# Shaping a minibinder interface against prolyl aminopeptidase

The target was prolyl aminopeptidase from Actinomycetes: MTDWNQGIIDEFRATGGTVTNFGRGLVLLHHRGAKSGTERVSPVAAIRESDDAWFVAASKGGAPDNPAWFHNLLAHPDVEIETPDDGTVAVHAVRLEGVERDEAWERFKERSEGFRSYEAKTTRTIPVLRLSRVES

The starting binder was a helical miniprotein of 81 residues: MLKELDKFAYNLAGDSTPAGEFFLDQVYKRIKKKGLENVTPEDLIEMAKEVFYKNFKNMKGVNEKEFLEELKEFEEELKKQ

Structure prediction before any mutation:
Amino acid sequence: MTDWNQGIIDEFRATGGTVTNFGRGLVLLHHRGAKSGTERVSPVAAIRESDDAWFVAASKGGAPDNPAWFHNLLAHPDVEIETPDDGTVAVHAVRLEGVERDEAWERFKERSEGFRSYEAKTTRTIPVLRLSRVES
Amino acid sequence: MLKELDKFAYNLAGDSTPAGEFFLDQVYKRIKKKGLENVTPEDLIEMAKEVFYKNFKNMKGVNEKEFLEELKEFEEELKKQ
């Protein structure tokens, strides 16, 4: 079994958030299995909305199903992310709807043509979540 | 052909969304450059190999043997069309 995440995670942590081919555009999402409760760390493309918020998109390359981390965040929305500029941040995840989702998704499509391709491949509306900093 | 490519990338990356997306993006760039109508199954196999060896072969946790096994399965799926 190939685990391509581990190489990305290791590079992220070793460099303070800069990853070959991804620049500083990733966060490391700590998430808990919706059913199992098993903790996992997954790199995810992120757009920093503000000092206190990030967007993440459940694009999964345009696959027909949402990624596991999306379901995990809906089940257990209070998690941590490792960020390039702010280190480890506690956040609360909320799924965006309507115009808010659409505007956030446009930011992903503007960053990379790949996200336009993923949208074109699937009939699901790719979810976008806002991860908001929680007071420590 | 493109459906099988997508599935191959999803199988390789599993829940590794950024890695799988990058792999697909790199292969699709090569397809676009050549023109889809000009791409043979053999071309796709070589494109996938090129992307893997250029970008992933030295990445920790990446297993070349497992990649080649998945690639063989991808090739077999292409022959079923």
């Amino acid at each position: 079994m190939t685990d391509w995440n581990q190489g990305i995670i290791d590079e992220f942590r070793a460099t303070g958030g800069t990853v070959t081919n991804f620049g500083r555009g990733l966060v490391l999402l700590h998430h808990r299995g919706a059913k199992s409760g098993t903790e996992r760390v997954s790199p995810v493309a992120a757009i920093r909305e503000s000092d206190d918020a990030w967007f993440v998109a459940a694009s999964k390359g345009g696959a027909p199903d949402n990624p596991a981390w999306f379901h995990n965040l809906l089940a257990h929305p209070d998690v941590e992310i490792e960020t390039p500029d702010d280190g480890t941040v506690a956040v609360h995840a909320v799924r965006l709807e309507g115009v808010e989702r659409d505007e956030a998704w446009e930011r992903f499509k503007e960053r990379s043509e790949g996200f336009r391709s993923y949208e074109a491949k699937t009939t699901r509306t790719i979810p976008v979540l806002r991860l908001s900093r929680v007071e420590s | 052909m493109l459906k099988e490519l997508d599935k191959f990338a999803y199988n390789l990356a599993g829940d590794s969304t950024p890695a799988g997306e990058f792999f697909l993006d790199q292969v699709y760039k090569r397809i676009k450059k050549k023109g889809l109508e000009n791409v043979t199954p053999e071309d796709l196999i070589e494109m996938a190999k090129e992307v893997f060896y250029k970008n992933f072969k030295n990445m920790k946790g990446v297993n070349e043997k497992e990649f080649l096994e998945e690639l063989k399965e991808f090739e077999e799926e292409l022959k079923k069309q």

The site comprised the target's N-terminal segment around W4, a hydrophobic patch formed by F22, L26, P43 and V44, a loop running from S59 to P64, and a helix carrying Y118 and K121. Binder helix 2 reached all of these, with further contacts from helices 1, 3 and 4 and the loops.

All structures and changes in binding described here were computed, not measured. Each round applied one or more substitutions to the baseline, the best design up to that point.

## Along binder helix 2

In round 1, scoring F22Q suggested much poorer binding to the target. Binder F22 had rested against target N21 and F22, whereas the glutamine variant could not be placed reliably. A polar amide was probably a poor replacement for a ring beside another aromatic ring.

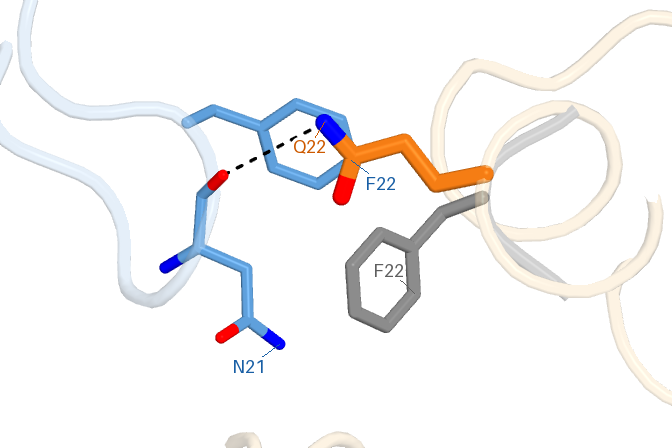
Binder F22Q near target N21 and F22, with the old side chain gray, the new one orange and target residues blue. Each close-up shows one of several predicted models, with close polar atoms joined by dashes; the discussion ignores those that don't recur across predictions.

In round 2, the binder bearing P18V was predicted to engage the target more tightly than the baseline did. Valine kept proline's contacts with target F22, L26 and V44, though not P43. Binder Y10 gained a hydrogen bond to the target G62 backbone, and binder S16 met target W4. Valine, still small and nonpolar but without proline's backbone constraint, may have let the binder settle differently. P18V was carried forward.

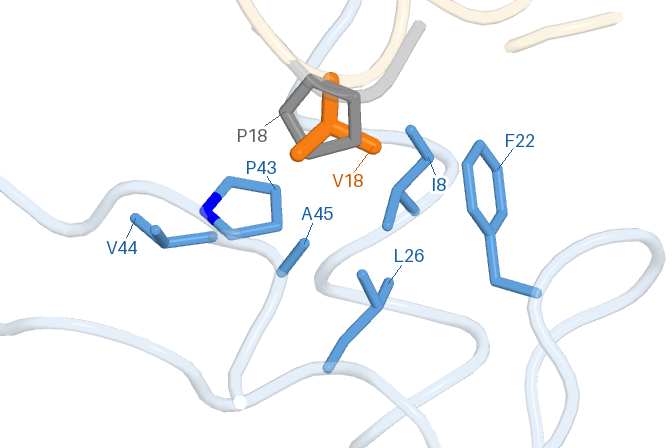
Binder P18V among target I8, F22, L26, P43, V44 and A45.

For predicted binding, Y28F in round 3 was detrimental. The helix 2 tyrosine had lain against target K121, which phenylalanine only grazed, and binder D6 also lost its packing there. The hydroxyl may have helped position the ring beside the charged lysine. The baseline kept Y28.

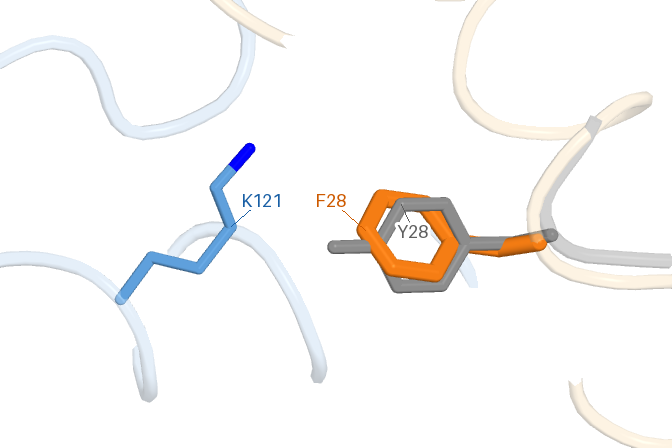
Binder Y28F beside target K121.

## The target loop from S59 to P64

Scoring Y10D, T17S and A19S in round 4 suggested much poorer binding. Binder Y10, in helix 1, had packed against the target loop and hydrogen-bonded to its backbone at G61, G62 and A63; aspartate scarcely reached it. In helix 2, S17 lost threonine's packing against target K60, while S19 stayed on target W4. Losing the ring was a plausible cause, although it was not isolated. None was kept.

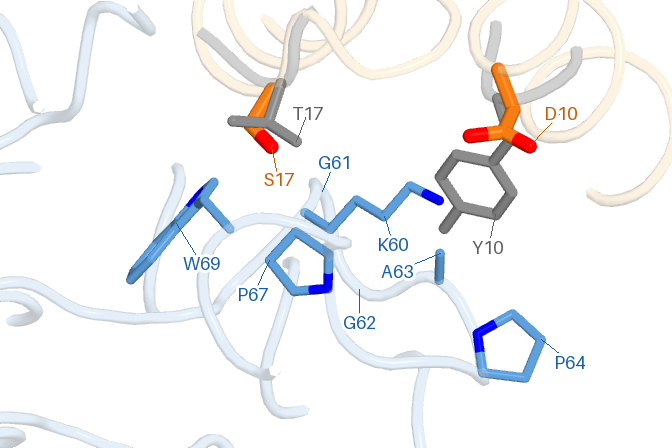
Binder Y10D and T17S near target K60 to P64, P67 and W69.

The round 5 binder, bearing Y10W, A13M and K60P, was modelled to engage the target more tightly than the baseline. Binder W10 kept only the hydrogen bond to the target G61 backbone, but spread its larger ring across G61 to P64. Nearby, binder M13 reached target K60. In a binder loop, P60 traded a salt bridge with target D10 for contact with target G7. Broader packing may have outweighed the lost polar bonds, though no single substitution could be credited. All three entered the baseline.

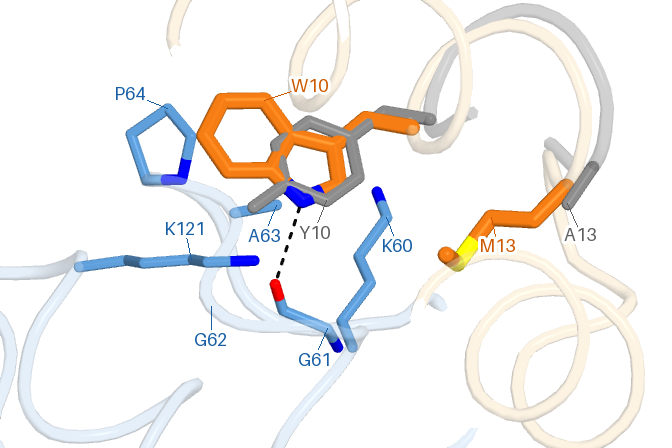
Binder Y10W and A13M with target K60 to P64 and K121.

As far as predicted binding went, L12I, E21M and L24T in round 6 were strongly detrimental. Binder E21, in helix 2, had hydrogen-bonded to target S59 and the backbone of K60 and G61. Methionine, unable to replace those bonds, lay against target F115 and Y118. Binder position 12 still touched target W4 and position 24 stayed peripheral, making E21M the likeliest cause. The set was dropped.

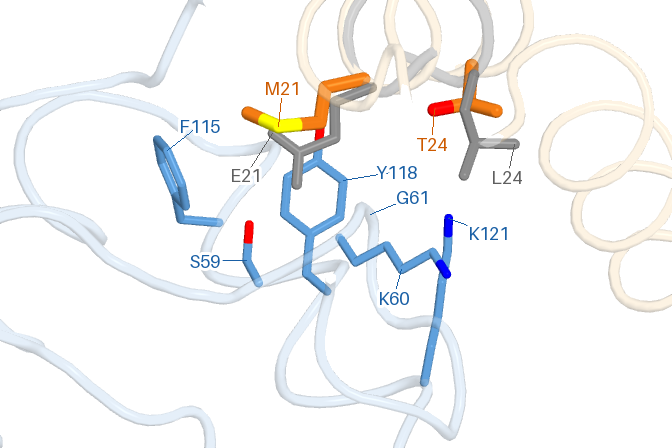
Binder E21M and L24T with target S59 to G61, F115, Y118 and K121.

## Target N21 and the adjoining hydrophobic patch

In round 7, scoring N55R suggested poorer binding. This helix 3 position only brushed target N21 with either side chain. Binder E21 lost its backbone hydrogen bond to target Y118, while binder S16 and A19 gained contacts with target N5. These mixed changes offered no clear explanation, and the baseline stood.

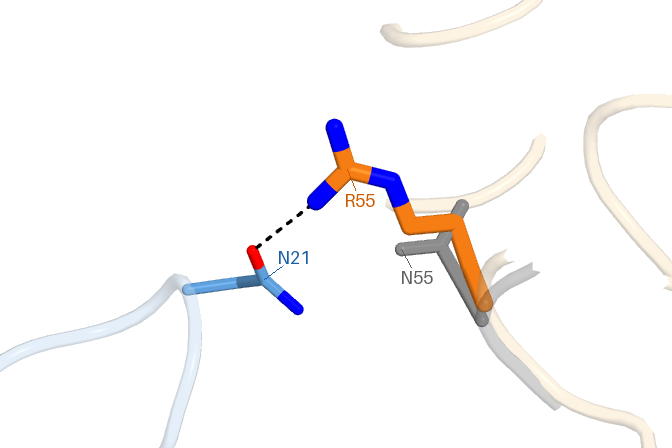
Binder N55R beside target N21.

With K3E, M13A and V18P, the round 8 binder was expected to engage the target less tightly than the baseline. Binder position 3 made no lasting contact either way. Alanine gave up methionine's packing against target K60, proline still occupied the hydrophobic patch, and binder W10 lost its hold on target G61. The cost probably came from one or both reversions, and the set was discarded.

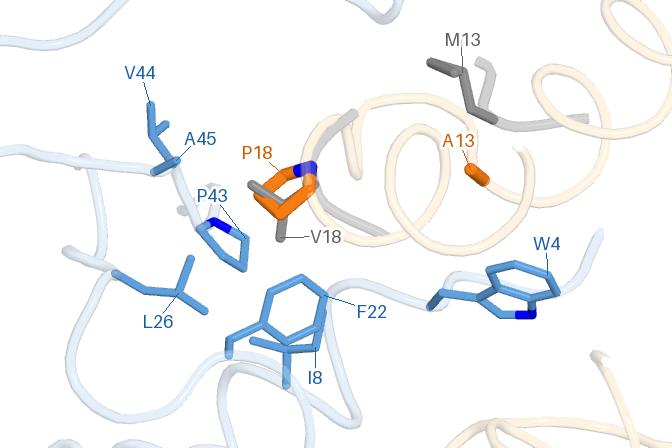
Binder V18P and M13A with target W4, I8, F22, L26 and P43 to A45.

For predicted binding, N55R, M59Q and Q81N in round 9 were beneficial. This time binder R55 hydrogen-bonded to target N21 and the T20 backbone. Binder loop residue Q59 largely withdrew from target G7, and the terminal N81 made no stable contact. Elsewhere, binder P60 met target Q6 and binder F67 met target W4. Since N55R alone had been unfavorable, its value appeared to depend on its companions, perhaps through a rearranged loop. All three were carried forward.

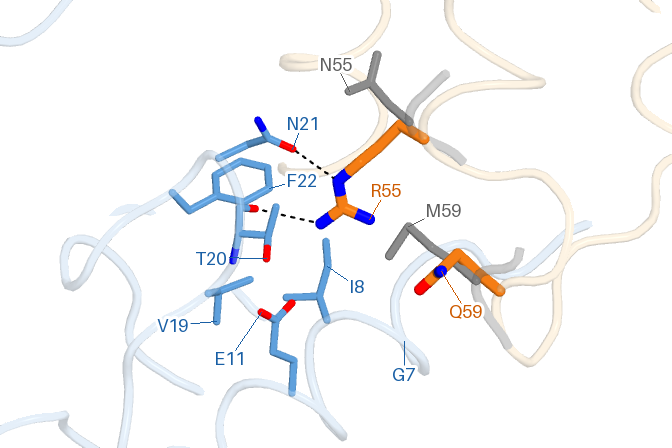
Binder N55R and M59Q near target G7, I8, E11 and V19 to F22.

Scoring D6Q, M13L and V18W in round 10 suggested much poorer binding. In the baseline, binder D6 formed a salt bridge with target K121, M13 touched target K60, and V18 sat in the hydrophobic patch. The variant had no dependable bound arrangement. Tryptophan may have been too bulky for the patch, but the lost charge or the leucine could also have contributed. None was retained.

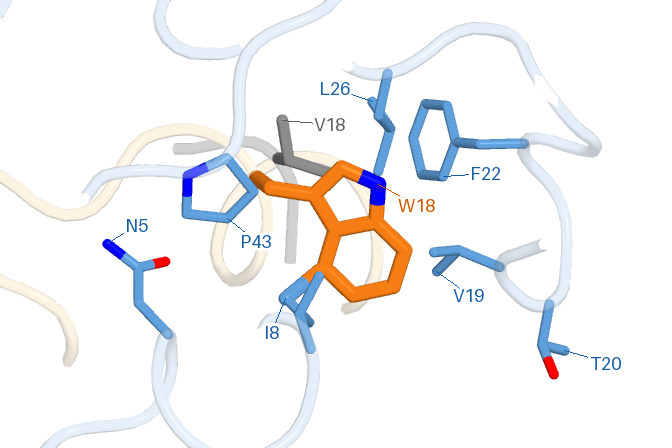
Binder V18W among target N5, I8, V19, T20, F22, L26 and P43.

## The polar contacts at target S59 to G61

In round 11, the binder bearing E21M alone was predicted to engage the target far less tightly than the baseline. Methionine kept contact with target Y118 but lost the hydrogen bonds to S59, K60 and G61, and binder W10 also let go of target G61. A carboxylate can accept bonds from a hydroxyl and backbone amides, which a greasy side chain does poorly. This supported the reading of round 6, and E21 stayed.

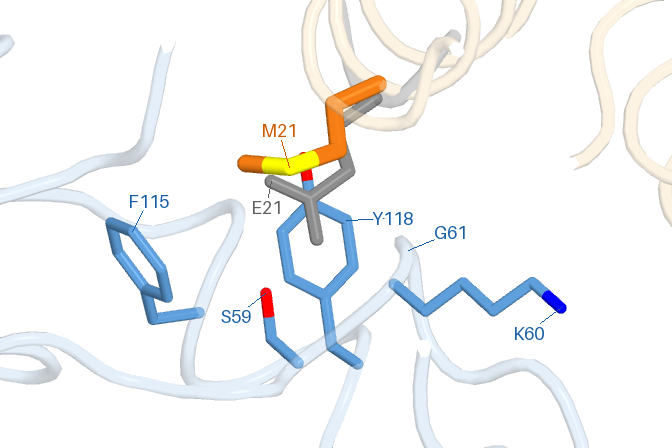
Binder E21M with target S59, K60, G61, F115 and Y118.

As far as modelled binding went, E21N in round 12 was strongly detrimental. Asparagine hydrogen-bonded to the target backbone at S59 and G61, but missed the S59 side chain and K60 backbone. Binder W10 also lost packing against target G62 and A63. Polarity alone seemed insufficient without glutamate's reach, charge or both. The baseline was unchanged.

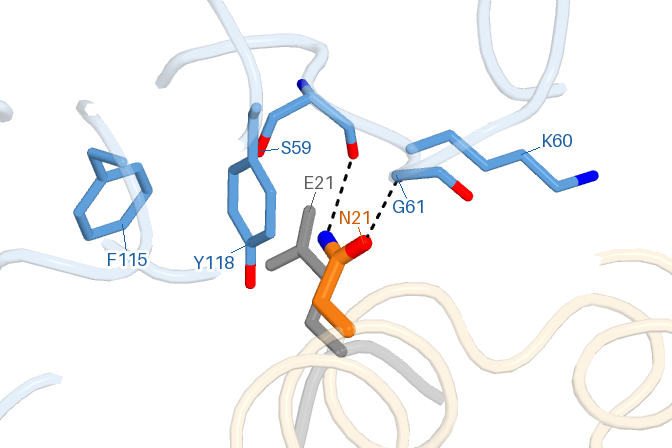
Binder E21N with target S59, K60, G61, F115 and Y118.

## Around target W4 and F22

In round 13, scoring V18P, R55Q and F56K suggested much poorer binding. Proline preserved the contacts with the hydrophobic patch. Binder Q55 touched target W4 but gave up the bonds to target T20 and N21, while K56 lost phenylalanine's packing on that tryptophan. Binder S16 also disengaged from it. Any of these losses could have mattered, and the set was rejected.

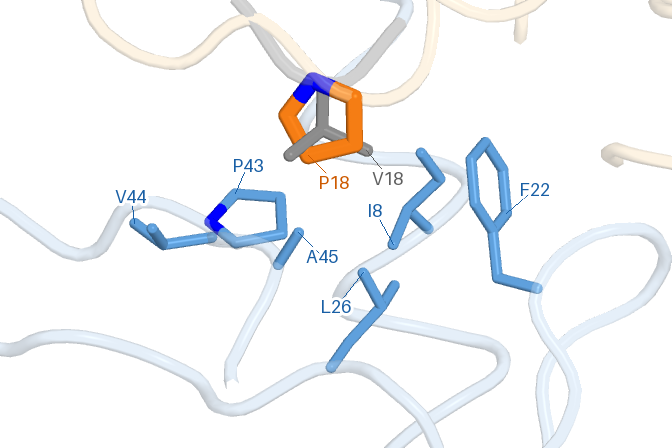
Binder V18P among target I8, F22, L26, P43, V44 and A45.

The round 14 binder, bearing F22R, L24G and Q59R, was computed to engage the target far less tightly than the baseline. Binder R22 still lay against target F22 and bonded to the target T20 backbone, but lost target N21. Binder positions 24 and 59 lost only marginal contacts. Removing the aromatic ring may have hurt, as in round 1, and glycine may have destabilized helix 2. None was kept.

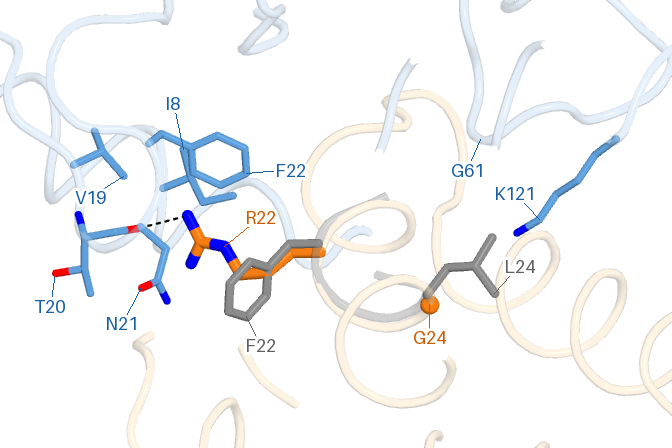
Binder F22R and L24G with target I8, V19 to F22, G61 and K121.

For predicted binding, A19Y, F52M and E66D in round 15 were strongly detrimental. Binder Y19 and M52 still touched target W4, but binder F23 no longer did, possibly crowded out by tyrosine. In helix 4, E66 had packed against target M1 and hydrogen-bonded to T2; the shorter aspartate hardly reached T2. These effects could not be separated, and the baseline stood.

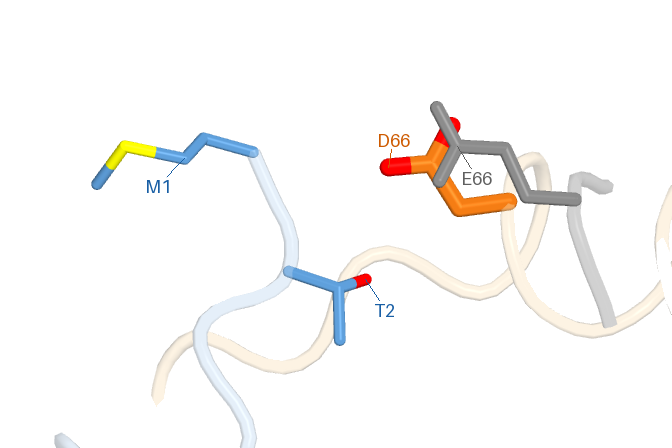
Binder E66D beside target M1 and T2.

Scoring A19K in round 16 suggested much poorer binding. Lysine kept alanine's contact with target W4, added a hydrogen bond to its backbone and reached target I8. However, binder W10 lost target G61, and binder D6 lost packing against target K121. The long side chain may have won local contacts by shifting the rest of the binder. A19 was retained.

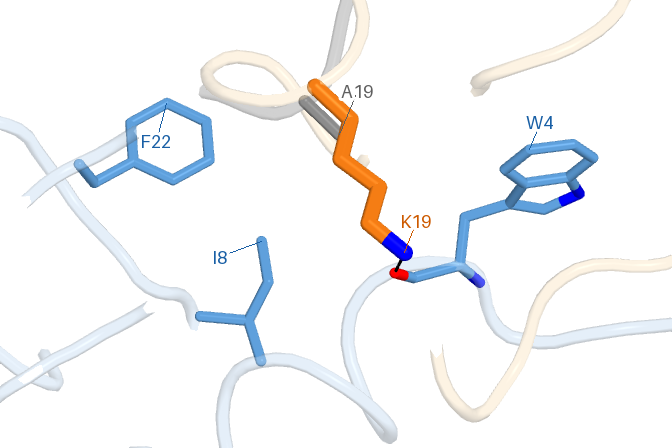
Binder A19K near target W4, I8 and F22.

## The interface as a whole

The best design came from round 9 and carried Y10W, A13M, P18V, N55R, M59Q, K60P and Q81N. Its predicted binding was far better than that of the starting design, and its interface was modelled with confidence.

Its sequence was: MLKELDKFAWNLMGDSTVAGEFFLDQVYKRIKKKGLENVTPEDLIEMAKEVFYKRFKNQPGVNEKEFLEELKEFEEELKKN

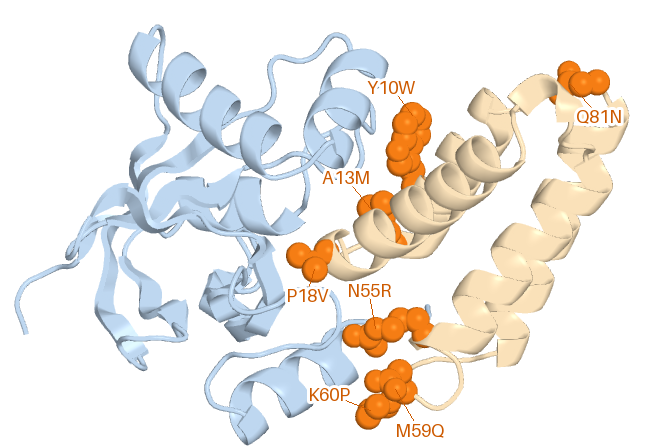
The final complex, with the target pale blue, the binder pale orange and side chains that differ from the start as orange spheres.

On binder helix 2, the predictions favored a compact valine at 18 for the hydrophobic patch, a small alanine at 19 against target W4, glutamate at 21 for target S59 to G61, phenylalanine at 22 beside target F22, and tyrosine at 28 beside target K121. Single substitutions supported each choice.

Evidence from combined substitutions favored binder W10 and M13 as broad packing surfaces along the target loop, and R55 as a hydrogen-bond donor only alongside its round 9 partners. The favored model also surrounded target W4 with nonpolar binder L12, F23, F52, F56, V62 and F67, while acidic D6 and E66 reached target K121 and T2, respectively; these were not tested individually.

The predictions argued against enlarging binder position 19, replacing E21 with methionine or asparagine, putting polar side chains at 22, or restoring proline at 18. They also cautioned against accepting a new local contact at the expense of the binder's hold on the target loop.